# Shaping a nanobody to a CinA C-terminal domain

How does a binder cover oily side chains when charged ones lie right beside them? That is the problem at this largely helical site on a CinA C-terminal domain-containing protein from Actinomycetota, where leucines and a phenylalanine mingle with glutamates, a lysine and an arginine. Every structure and outcome here is a computed prediction, unverified by experiment.

Target sequence: MTALLAARVVKACIDTGVTLATAESLTAGLVAARIAEVPGCSAMLRGGVIAYATDVKAQVLGLNQISLEQVVSEEVASQLAQAATRVLGSDIGVGTTGVAGPDWLAGQPPGTVWIAVFDARSDVTLTTRLELKGDRAAIREGTVFASLELVLALLAKAGE

Starting nanobody: QVQLQESGGGLVQAGGSLKLSCTASGLTLSKYGVGWFRQIARKKREFVASIGGIAGIKNYLDSVKGRFIISRDDAKNTLYLQMNSLKPEDTAVYYCAASNYSLDEEIVDFDGYWGQGTQVTVSS

In silico complex, binder last:
């Protein structure tokens, strides 16, 4: 389903000599997995960390404990993206955090998602907040699409 | 209450042009993957064109590239499809759709928001 968009990400990264890694909560590795479906992805995909539990974000990725008081937030998504570049040694990092449902989390309804993409070369971060509809699978899949699109937006800014 | 309403369909001779509109209420089109699909009688619905919700990336069915132009007016919350150089094989009911996903050729059956459709008929 996401193959065309993922192929564009892989090509854009290879064409510009850029590597990418992910730090994923609600998507649980689906962003990296979709990229990995593209032949040739080893030229740009460094890997990913599934940091599903809140304490794992601090323990494995070194996220700030104060920031984790609001785990579904712009700040946590940004720190996930930054941590991905640091831990996995990539140029670009992708961070995902949000409420896949069906239950609410921390007073936020299913479909509330923050994603971030970070370019360690320029210290530029792009973030967006999503209000996704549908069941758990639709919310996680929508996050994958949005993450890949945001990577392309980040790469387009870098070429300016 | 989400509603997508298409307009601008009609009868046109081959080689002619039409511009379809889709006005949304109850959602902000710029936050969604939005696009046009069409259904030819007794066939499955097929993708025509889309704009992504995050970066505005446009996709087109190969057979309409260079003839159809998708655009969006965020202030009017309206999606457009300018259809030029129309051919009889473009005859179909055209649907506006909105999705969590960026839409393309491979995403034809999904849970999302759909309009009721507008008929486009291209005569020989």
């Amino acid at each position: 389903m996401t193959a065309l968009l993922a192929a564009r990400v892989v090509k854009a990264c290879i064409d510009t000599g850029v590597t990418l890694a992910t730090a994923e909560s609600l998507t649980a590795g689906l962003v990296a997995a979709r990229i990995a479906e593209v032949p040739g992805c080893s030229a740009m995909l460094r890997g990913g960390v599934i940091a599903y539990a809140t304490d794992v974000k601090a323990q494995v990725l070194g996220l700030n404990q104060i920031s984790l008081e609001q785990v579904v937030s712009e700040e946590v998504a940004s720190q996930l993206a930054q941590a991905a570049t640091r831990v996995l040694g990539s140029d670009i990092g992708v961070g995902t955090t949000g409420v896949a449902g069906p239950d609410w989390l921390a007073g936020q309804p299913p479909g509330t998602v923050w994603i971030a993409v970070f370019d360690a070369r320029s210290d530029v971060t792009l973030t967006t907040r999503l209000e996704l509809k549908g069941d758990r699978a639709a919310i996680r899949e929508g996050t994958v699409f949005a993450s890949l699109e945001l990577v392309l937006a980040l790469l387009a800014k870098a070429g300016e | 209450q989400v509603q997508l309403q298409e307009s601008g369909g009609g009868l046109v001779q081959a080689g002619g042009s039409l511009k379809l509109s889709c006005t949304a209420s109850g959602l902000t089109l710029s936050k969604y993957g939005v696009g046009w699909f069409r259904q030819i009688a007794r066939k499955k619905r097929e993708f025509v064109a889309s704009i992504g919700g995050i970066a505005g990336i446009k996709n087109y069915l190969d057979s309409v590239k260079g003839r159809f132009i998708i655009s969006r007016d965020d202030a009017k919350n309206t999606l457009y499809l300018q259809m030029n150089s129309l051919k009889p094989e473009d005859t179909a009911v055209y649907y506006c759709a909105a999705s969590n996903y960026s839409l393309d050729e491979e995403i034809v059956d999904f849970d999302g928001y759909w309009g009721q459709g507008t008929q486009v008929t291209v005569s020989s």

Residues are numbered sequentially along each chain, with no antibody numbering scheme. The 124-residue binder starts with its CDR2 loop against target E149 and neighboring residues, while CDR3 reaches from target K133 across F145 to L4. Each variant is made from, and compared with, the best design so far.

## S102P

Does the binder bind the target better with S102P?

Result: No, predicted binding is worse. In CDR3, S102 rests against target F145 and hydrogen-bonds to target E149. The variant has no reliable pose. Proline cannot donate a hydrogen bond and constrains the backbone, either of which could explain the loss.

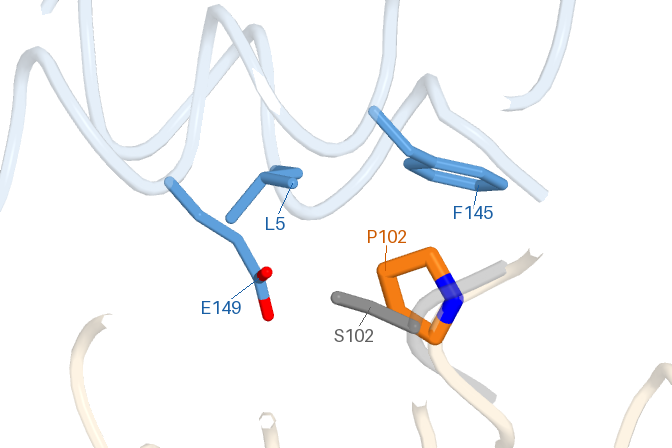
S102P near target L5, F145 and E149, with the old side chain gray, the new one orange and target residues blue. The close-ups each come from a single predicted structure, whose polar contacts are dashed; the description keeps to bonds found in a majority of the models.

## N100D

True or false: the N100D variant binds less tightly than the best design so far.

Result: True, it is predicted to bind less tightly. N100, in CDR3, touches target L132 and K133 and hydrogen-bonds to the K133 backbone. The variant cannot be placed with confidence. Aspartate keeps the shape but trades the amide's donor group for a negative charge, probably a poor match for backbone carbonyls.

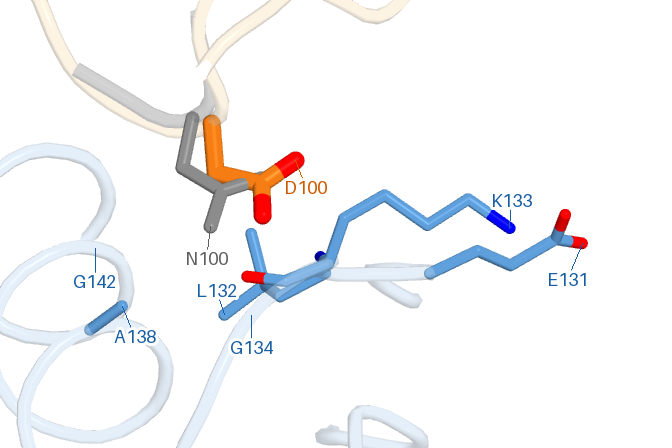
N100D laid onto the earlier design's pose, near target L132, K133 and A138.

## I54T

Should I prioritize I54T when choosing which binders to make?

Result: No, predicted binding falls. I54, in CDR2, nestles against target T128, A146, E149 and L150, and its backbone hydrogen-bonds to E149. With threonine the pose is uncertain, plausibly because a hydroxyl is costly to bury in this mostly nonpolar patch.

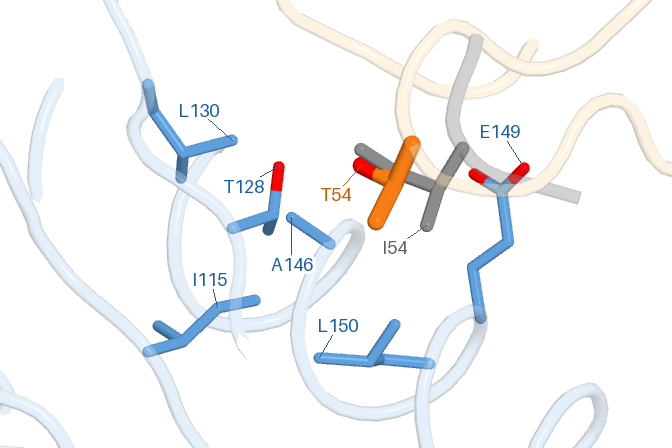
I54T near target T128, A146, E149 and L150.

## G53K

Does G53K improve binding?

Result: No, modelled binding is worse. G53, in CDR2, only grazes target E149. Lysine could in principle pair with that glutamate, but no dependable pose emerges. Its charge may instead be stranded by the nearby target leucines.

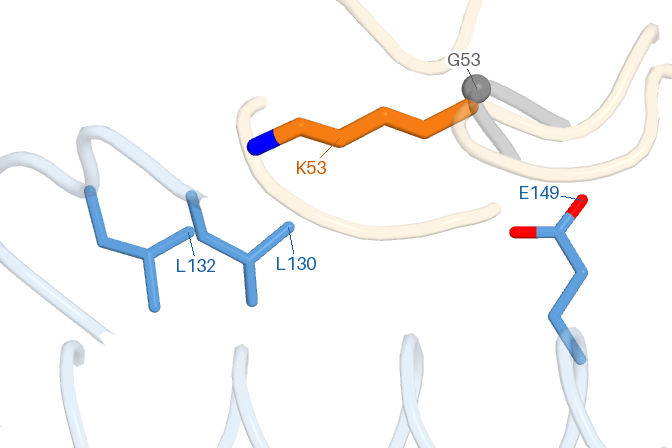
G53K near target L130, L132 and E149.

## G56A

True or false: G56A weakens binding.

Result: True, weaker binding is predicted. The backbone of G56, in CDR2, hydrogen-bonds to target E149, and the variant lacks a convincing pose. Glycine allows backbone angles that alanine resists, so even a methyl group may distort this turn.

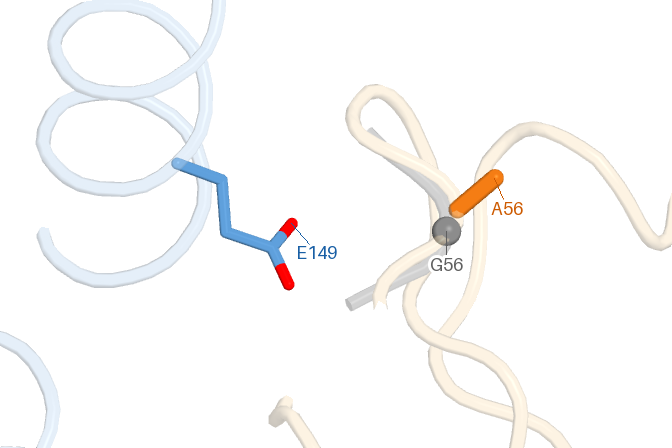
G56A beside target E149.

## Y101K

Should I prioritize Y101K?

Result: No, expected binding falls. Y101, in CDR3, lies across target E141, G142 and F145. The lysine variant settles into no clear pose. Any attraction to E141 seemingly fails to repay the loss of nonpolar cover over F145.

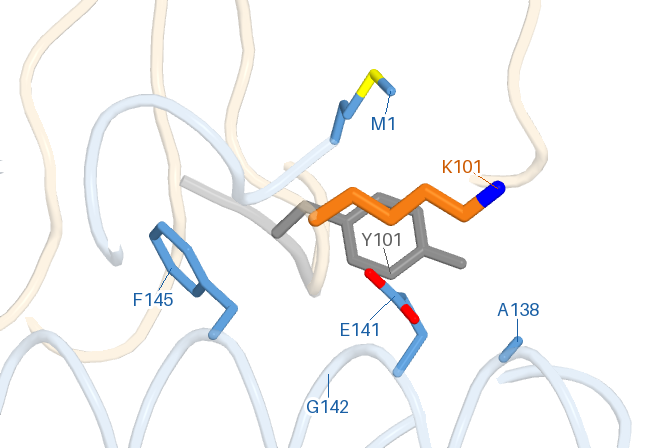
Y101K near target E141, G142 and F145.

## N100V+E106L

Does the binder bind better with N100V+E106L?

Result: No, it is predicted to bind worse. Of these two CDR3 residues, N100 hydrogen-bonds to the target K133 backbone, while E106 merely brushes target A3. The variant's placement is unresolved. Valine's side chain cannot make that hydrogen bond, but neither substitution is isolated here.

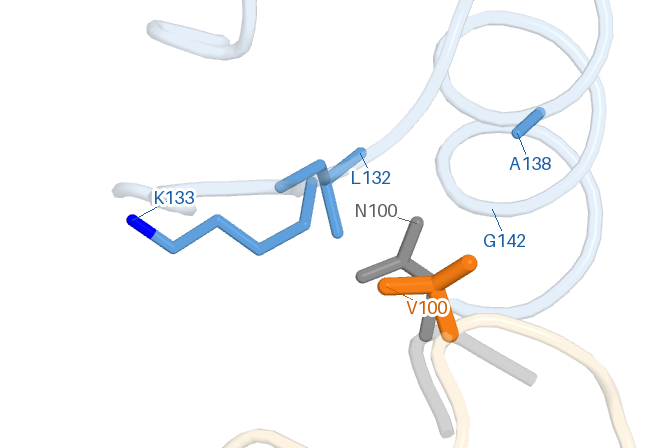
N100V near target L132, K133, A138 and G142.

## Y32R

True or false: the Y32R variant binds less tightly.

Result: True, according to the prediction. Y32, in CDR1, makes glancing contact with target E131 and K133. Arginine yields no trustworthy pose, and repulsion from K133 may outweigh any attraction to E131.

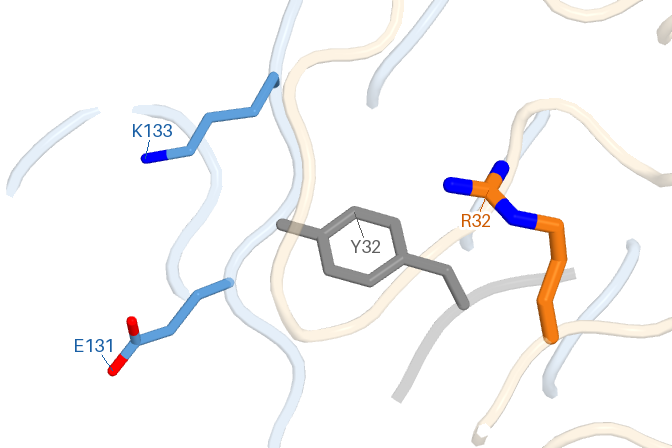
Y32R near target E131 and K133.

## G53M

Should I prioritize G53M?

Result: Yes, predicted binding rises, and G53M is carried forward. Where glycine only skimmed target E149, methionine presses against target A146. The pose shifts: binder Y32 gains a hydrogen bond to the target E131 backbone and binder D104 a salt bridge to target R8, while binder A55 and G56 lose their backbone bonds to E149. Since lysine fared worse here, the position seems to favor length without charge.

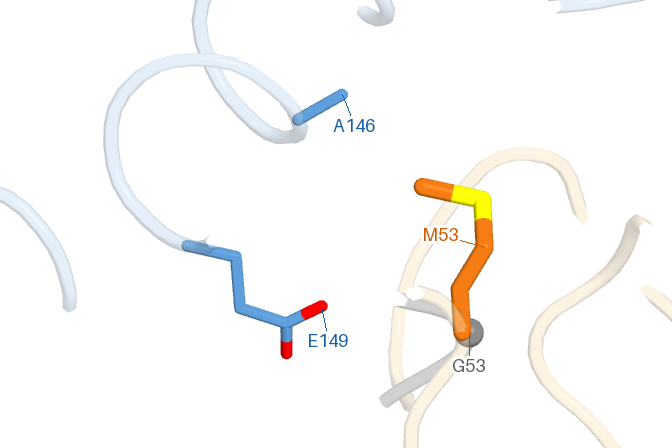
G53M near target A146 and E149.

## I54V

Does I54V improve binding?

Result: No, predicted binding is about the same, so isoleucine stays. Valine keeps the contacts with target A146, E149 and L150, adding one with T128 and a backbone hydrogen bond to E149.

As the pose moves, binder M53 reaches target L132 and bonds to E149 through its backbone, and binder K31 forms a salt bridge with target E131. The new bonds that Y32 and D104 made with G53M disappear, so gains and losses may cancel. Valine is nearly threonine's shape, which suggests that polarity was the trouble with I54T.

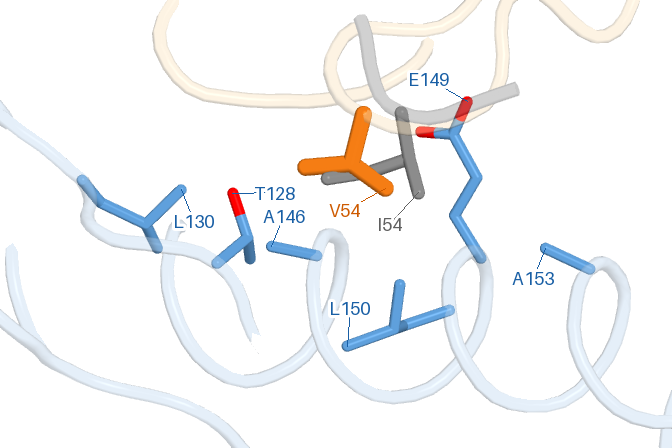
I54V near target T128, A146, E149 and L150.

## I54T+I107L

True or false: I54T+I107L weakens binding.

Result: True, predicted binding is far weaker. Binder I54 sits against target A146, E149 and L150, and I107, in CDR3, against target M1 and F145. The variant has no credible pose. I54T was already unfavorable in the starting design, but leucine's different branching could contribute too.

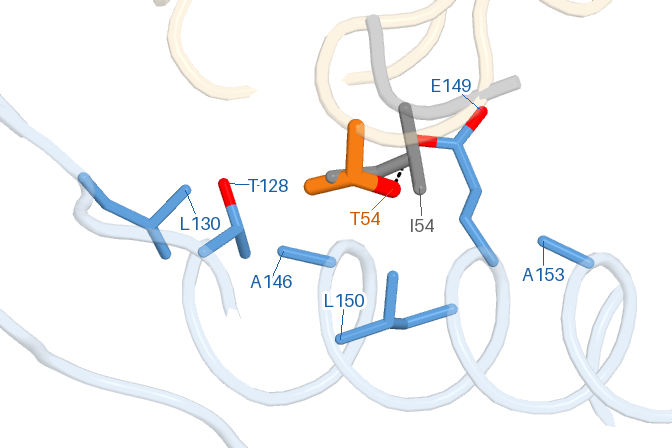
I54T near target T128, A146, E149 and L150.

## Y101L

Should I prioritize Y101L?

Result: Yes, modelled binding rises, and Y101L joins G53M in the best design so far. Tyrosine touches target M1, E141, G142 and F145, whereas leucine keeps only E141 and F145. Binder M53 and A55 gain backbone hydrogen bonds to target E149 and binder I57 meets target L152, though the D104 salt bridge to target R8 is lost. A compact hydrophobic side chain may cover F145, as lysine apparently could not, while letting CDR2 sit better.

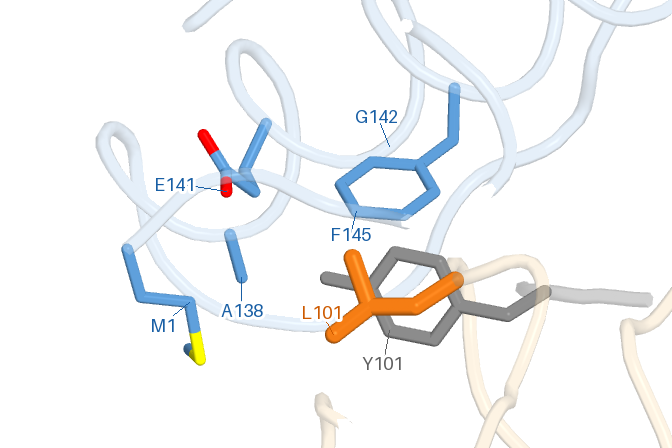
Y101L near target M1, E141, G142 and F145.

## G52S

Does the binder bind better with G52S?

Result: No, predicted binding is worse. G52, in CDR2, hardly reaches target E149, while serine both touches it and hydrogen-bonds to it. These added contacts do not explain the decline. The loop may need glycine's small size or flexibility.

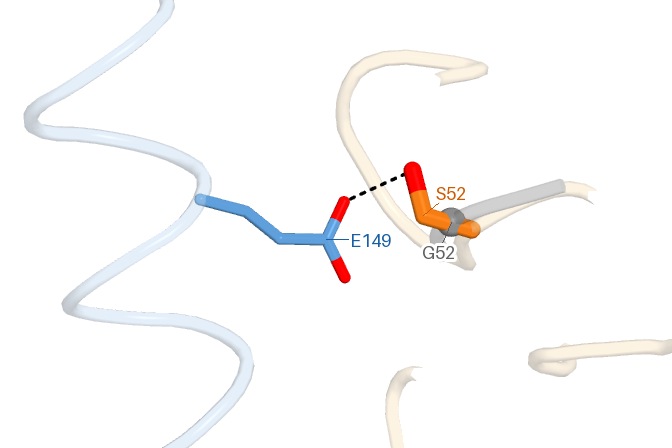
G52S beside target E149.

## Y32E

True or false: the Y32E variant binds less tightly.

Result: False; predicted binding is roughly equal, and tyrosine stays. Glutamate replaces the ring's packing against target K133 with a salt bridge. Binder L27, I54 and A55 pick up contacts, while binder S102 loses touch with target F145. An exposed ion pair competes with water, so it may be worth no more than the packing it replaces.

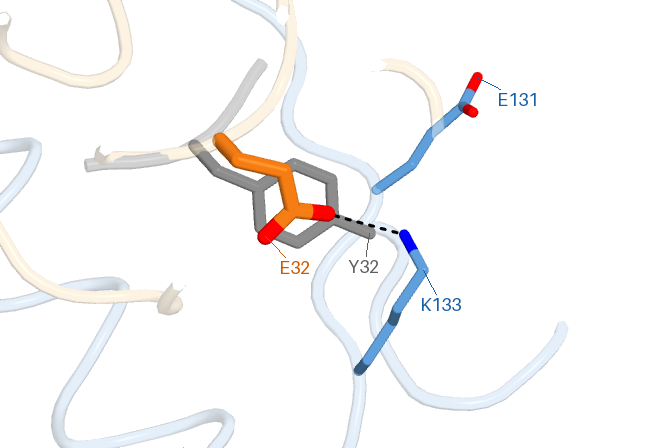
Y32E near target E131 and K133.

## N100F

Should I prioritize N100F?

Result: No, expected binding falls sharply. Binder N100 now touches target L132 and hydrogen-bonds to the backbones of target K133 and A138. With phenylalanine there is no reliable pose. Its ring cannot make those bonds and probably crowds the site, consistent with the earlier signs that a small neutral amide fits here.

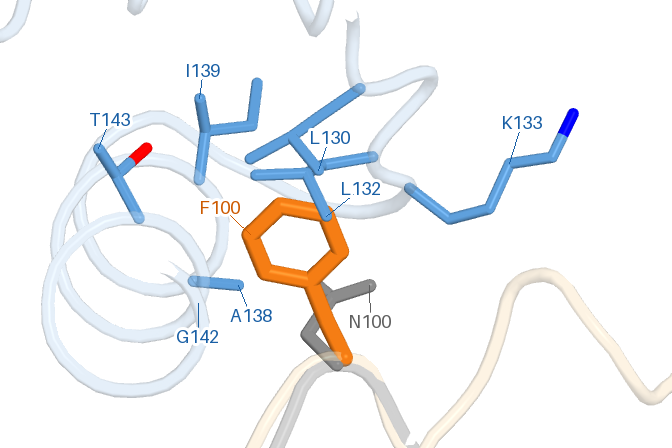
N100F laid onto the earlier design's pose, near target L132, K133, A138 and G142.

## Y32V+S102R

Does Y32V+S102R improve binding?

Result: No, predicted binding is far worse. Binder Y32 leans on target K133, while binder S102 touches target F145 and E149 and hydrogen-bonds to the latter. The variant cannot be confidently placed. Arginine may be too bulky for serine's niche and valine too short to reach K133, but their effects cannot be separated.

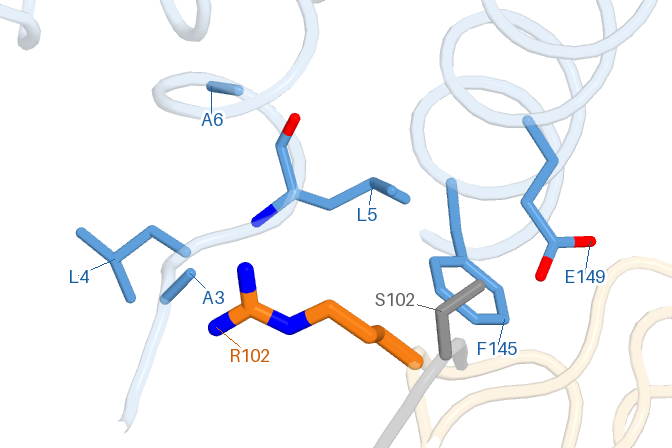
S102R near target L4, L5, F145 and E149.

## Y32F+I54V

True or false: the Y32F+I54V variant binds less tightly.

Result: False; it is predicted to bind more tightly, and both substitutions are kept. Phenylalanine preserves the contact with target K133. Valine retains isoleucine's contacts and adds target T128. Binder G56 regains its backbone hydrogen bond to target E149, and binder A55 and I57 settle against that residue, although binder S102 stops packing there.

I54V alone made little difference before Y101L was present, and Y32F is never tested alone, so the credit belongs to the pair.

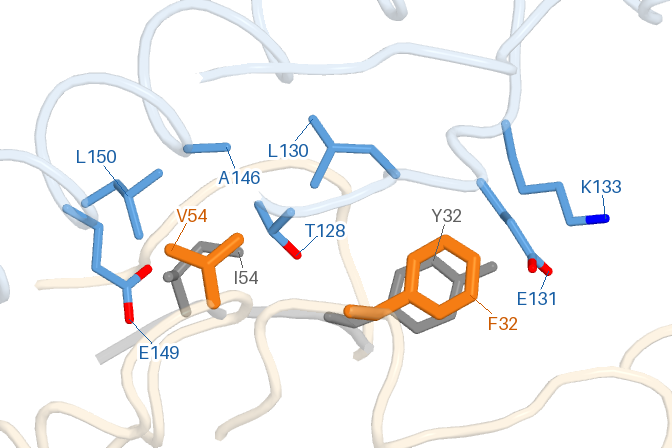
Y32F+I54V near target T128, K133, A146, E149 and L150.

## What does this target want from a binder?

The best design overall carries Y32F+G53M+I54V+Y101L. It is predicted to bind far better than the start, with a confidently modelled interface.

Final nanobody: QVQLQESGGGLVQAGGSLKLSCTASGLTLSKFGVGWFRQIARKKREFVASIGMVAGIKNYLDSVKGRFIISRDDAKNTLYLQMNSLKPEDTAVYYCAASNLSLDEEIVDFDGYWGQGTQVTVSS

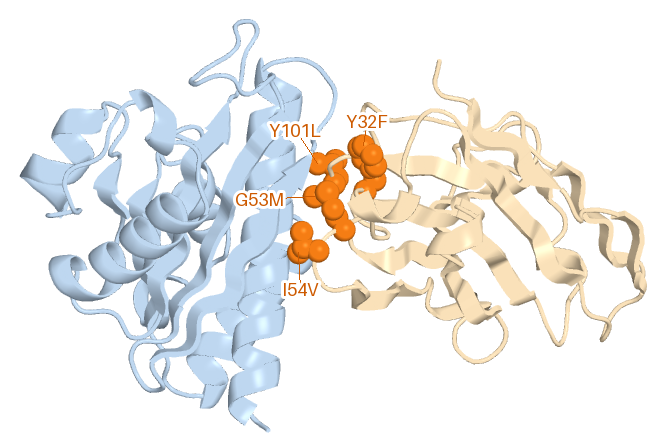
The final complex, with the target pale blue, the binder pale orange and side chains that differ from the start as orange spheres.

The predictions favor surrounding target E149 with hydrogen bonds from the backbone of binder residues 53 to 56 and from S102. Around this polar center they favor modest hydrophobic side chains: M53 against target L132 and A146, valine or isoleucine at 54 against A146 and L150, I57 against L152, and L101 and I107 against F145.

They also favor keeping binder N100, whose amide bonds to the target backbone at K133 and A138, and the glycines at 52 and 56. At binder position 32, an aromatic ring suits target K133, and glutamate does about as well as tyrosine. At the rim, binder N59 hydrogen-bonds to target R8 and residues 104 to 106 touch target L4, though none of these is tested alone.

The predictions argue against positive charge at binder positions 32, 53 and 101, a hydroxyl at 54, proline at 102, and an acid or a large ring at 100. An extra hydrogen bond or salt bridge is not enough by itself to improve predicted binding.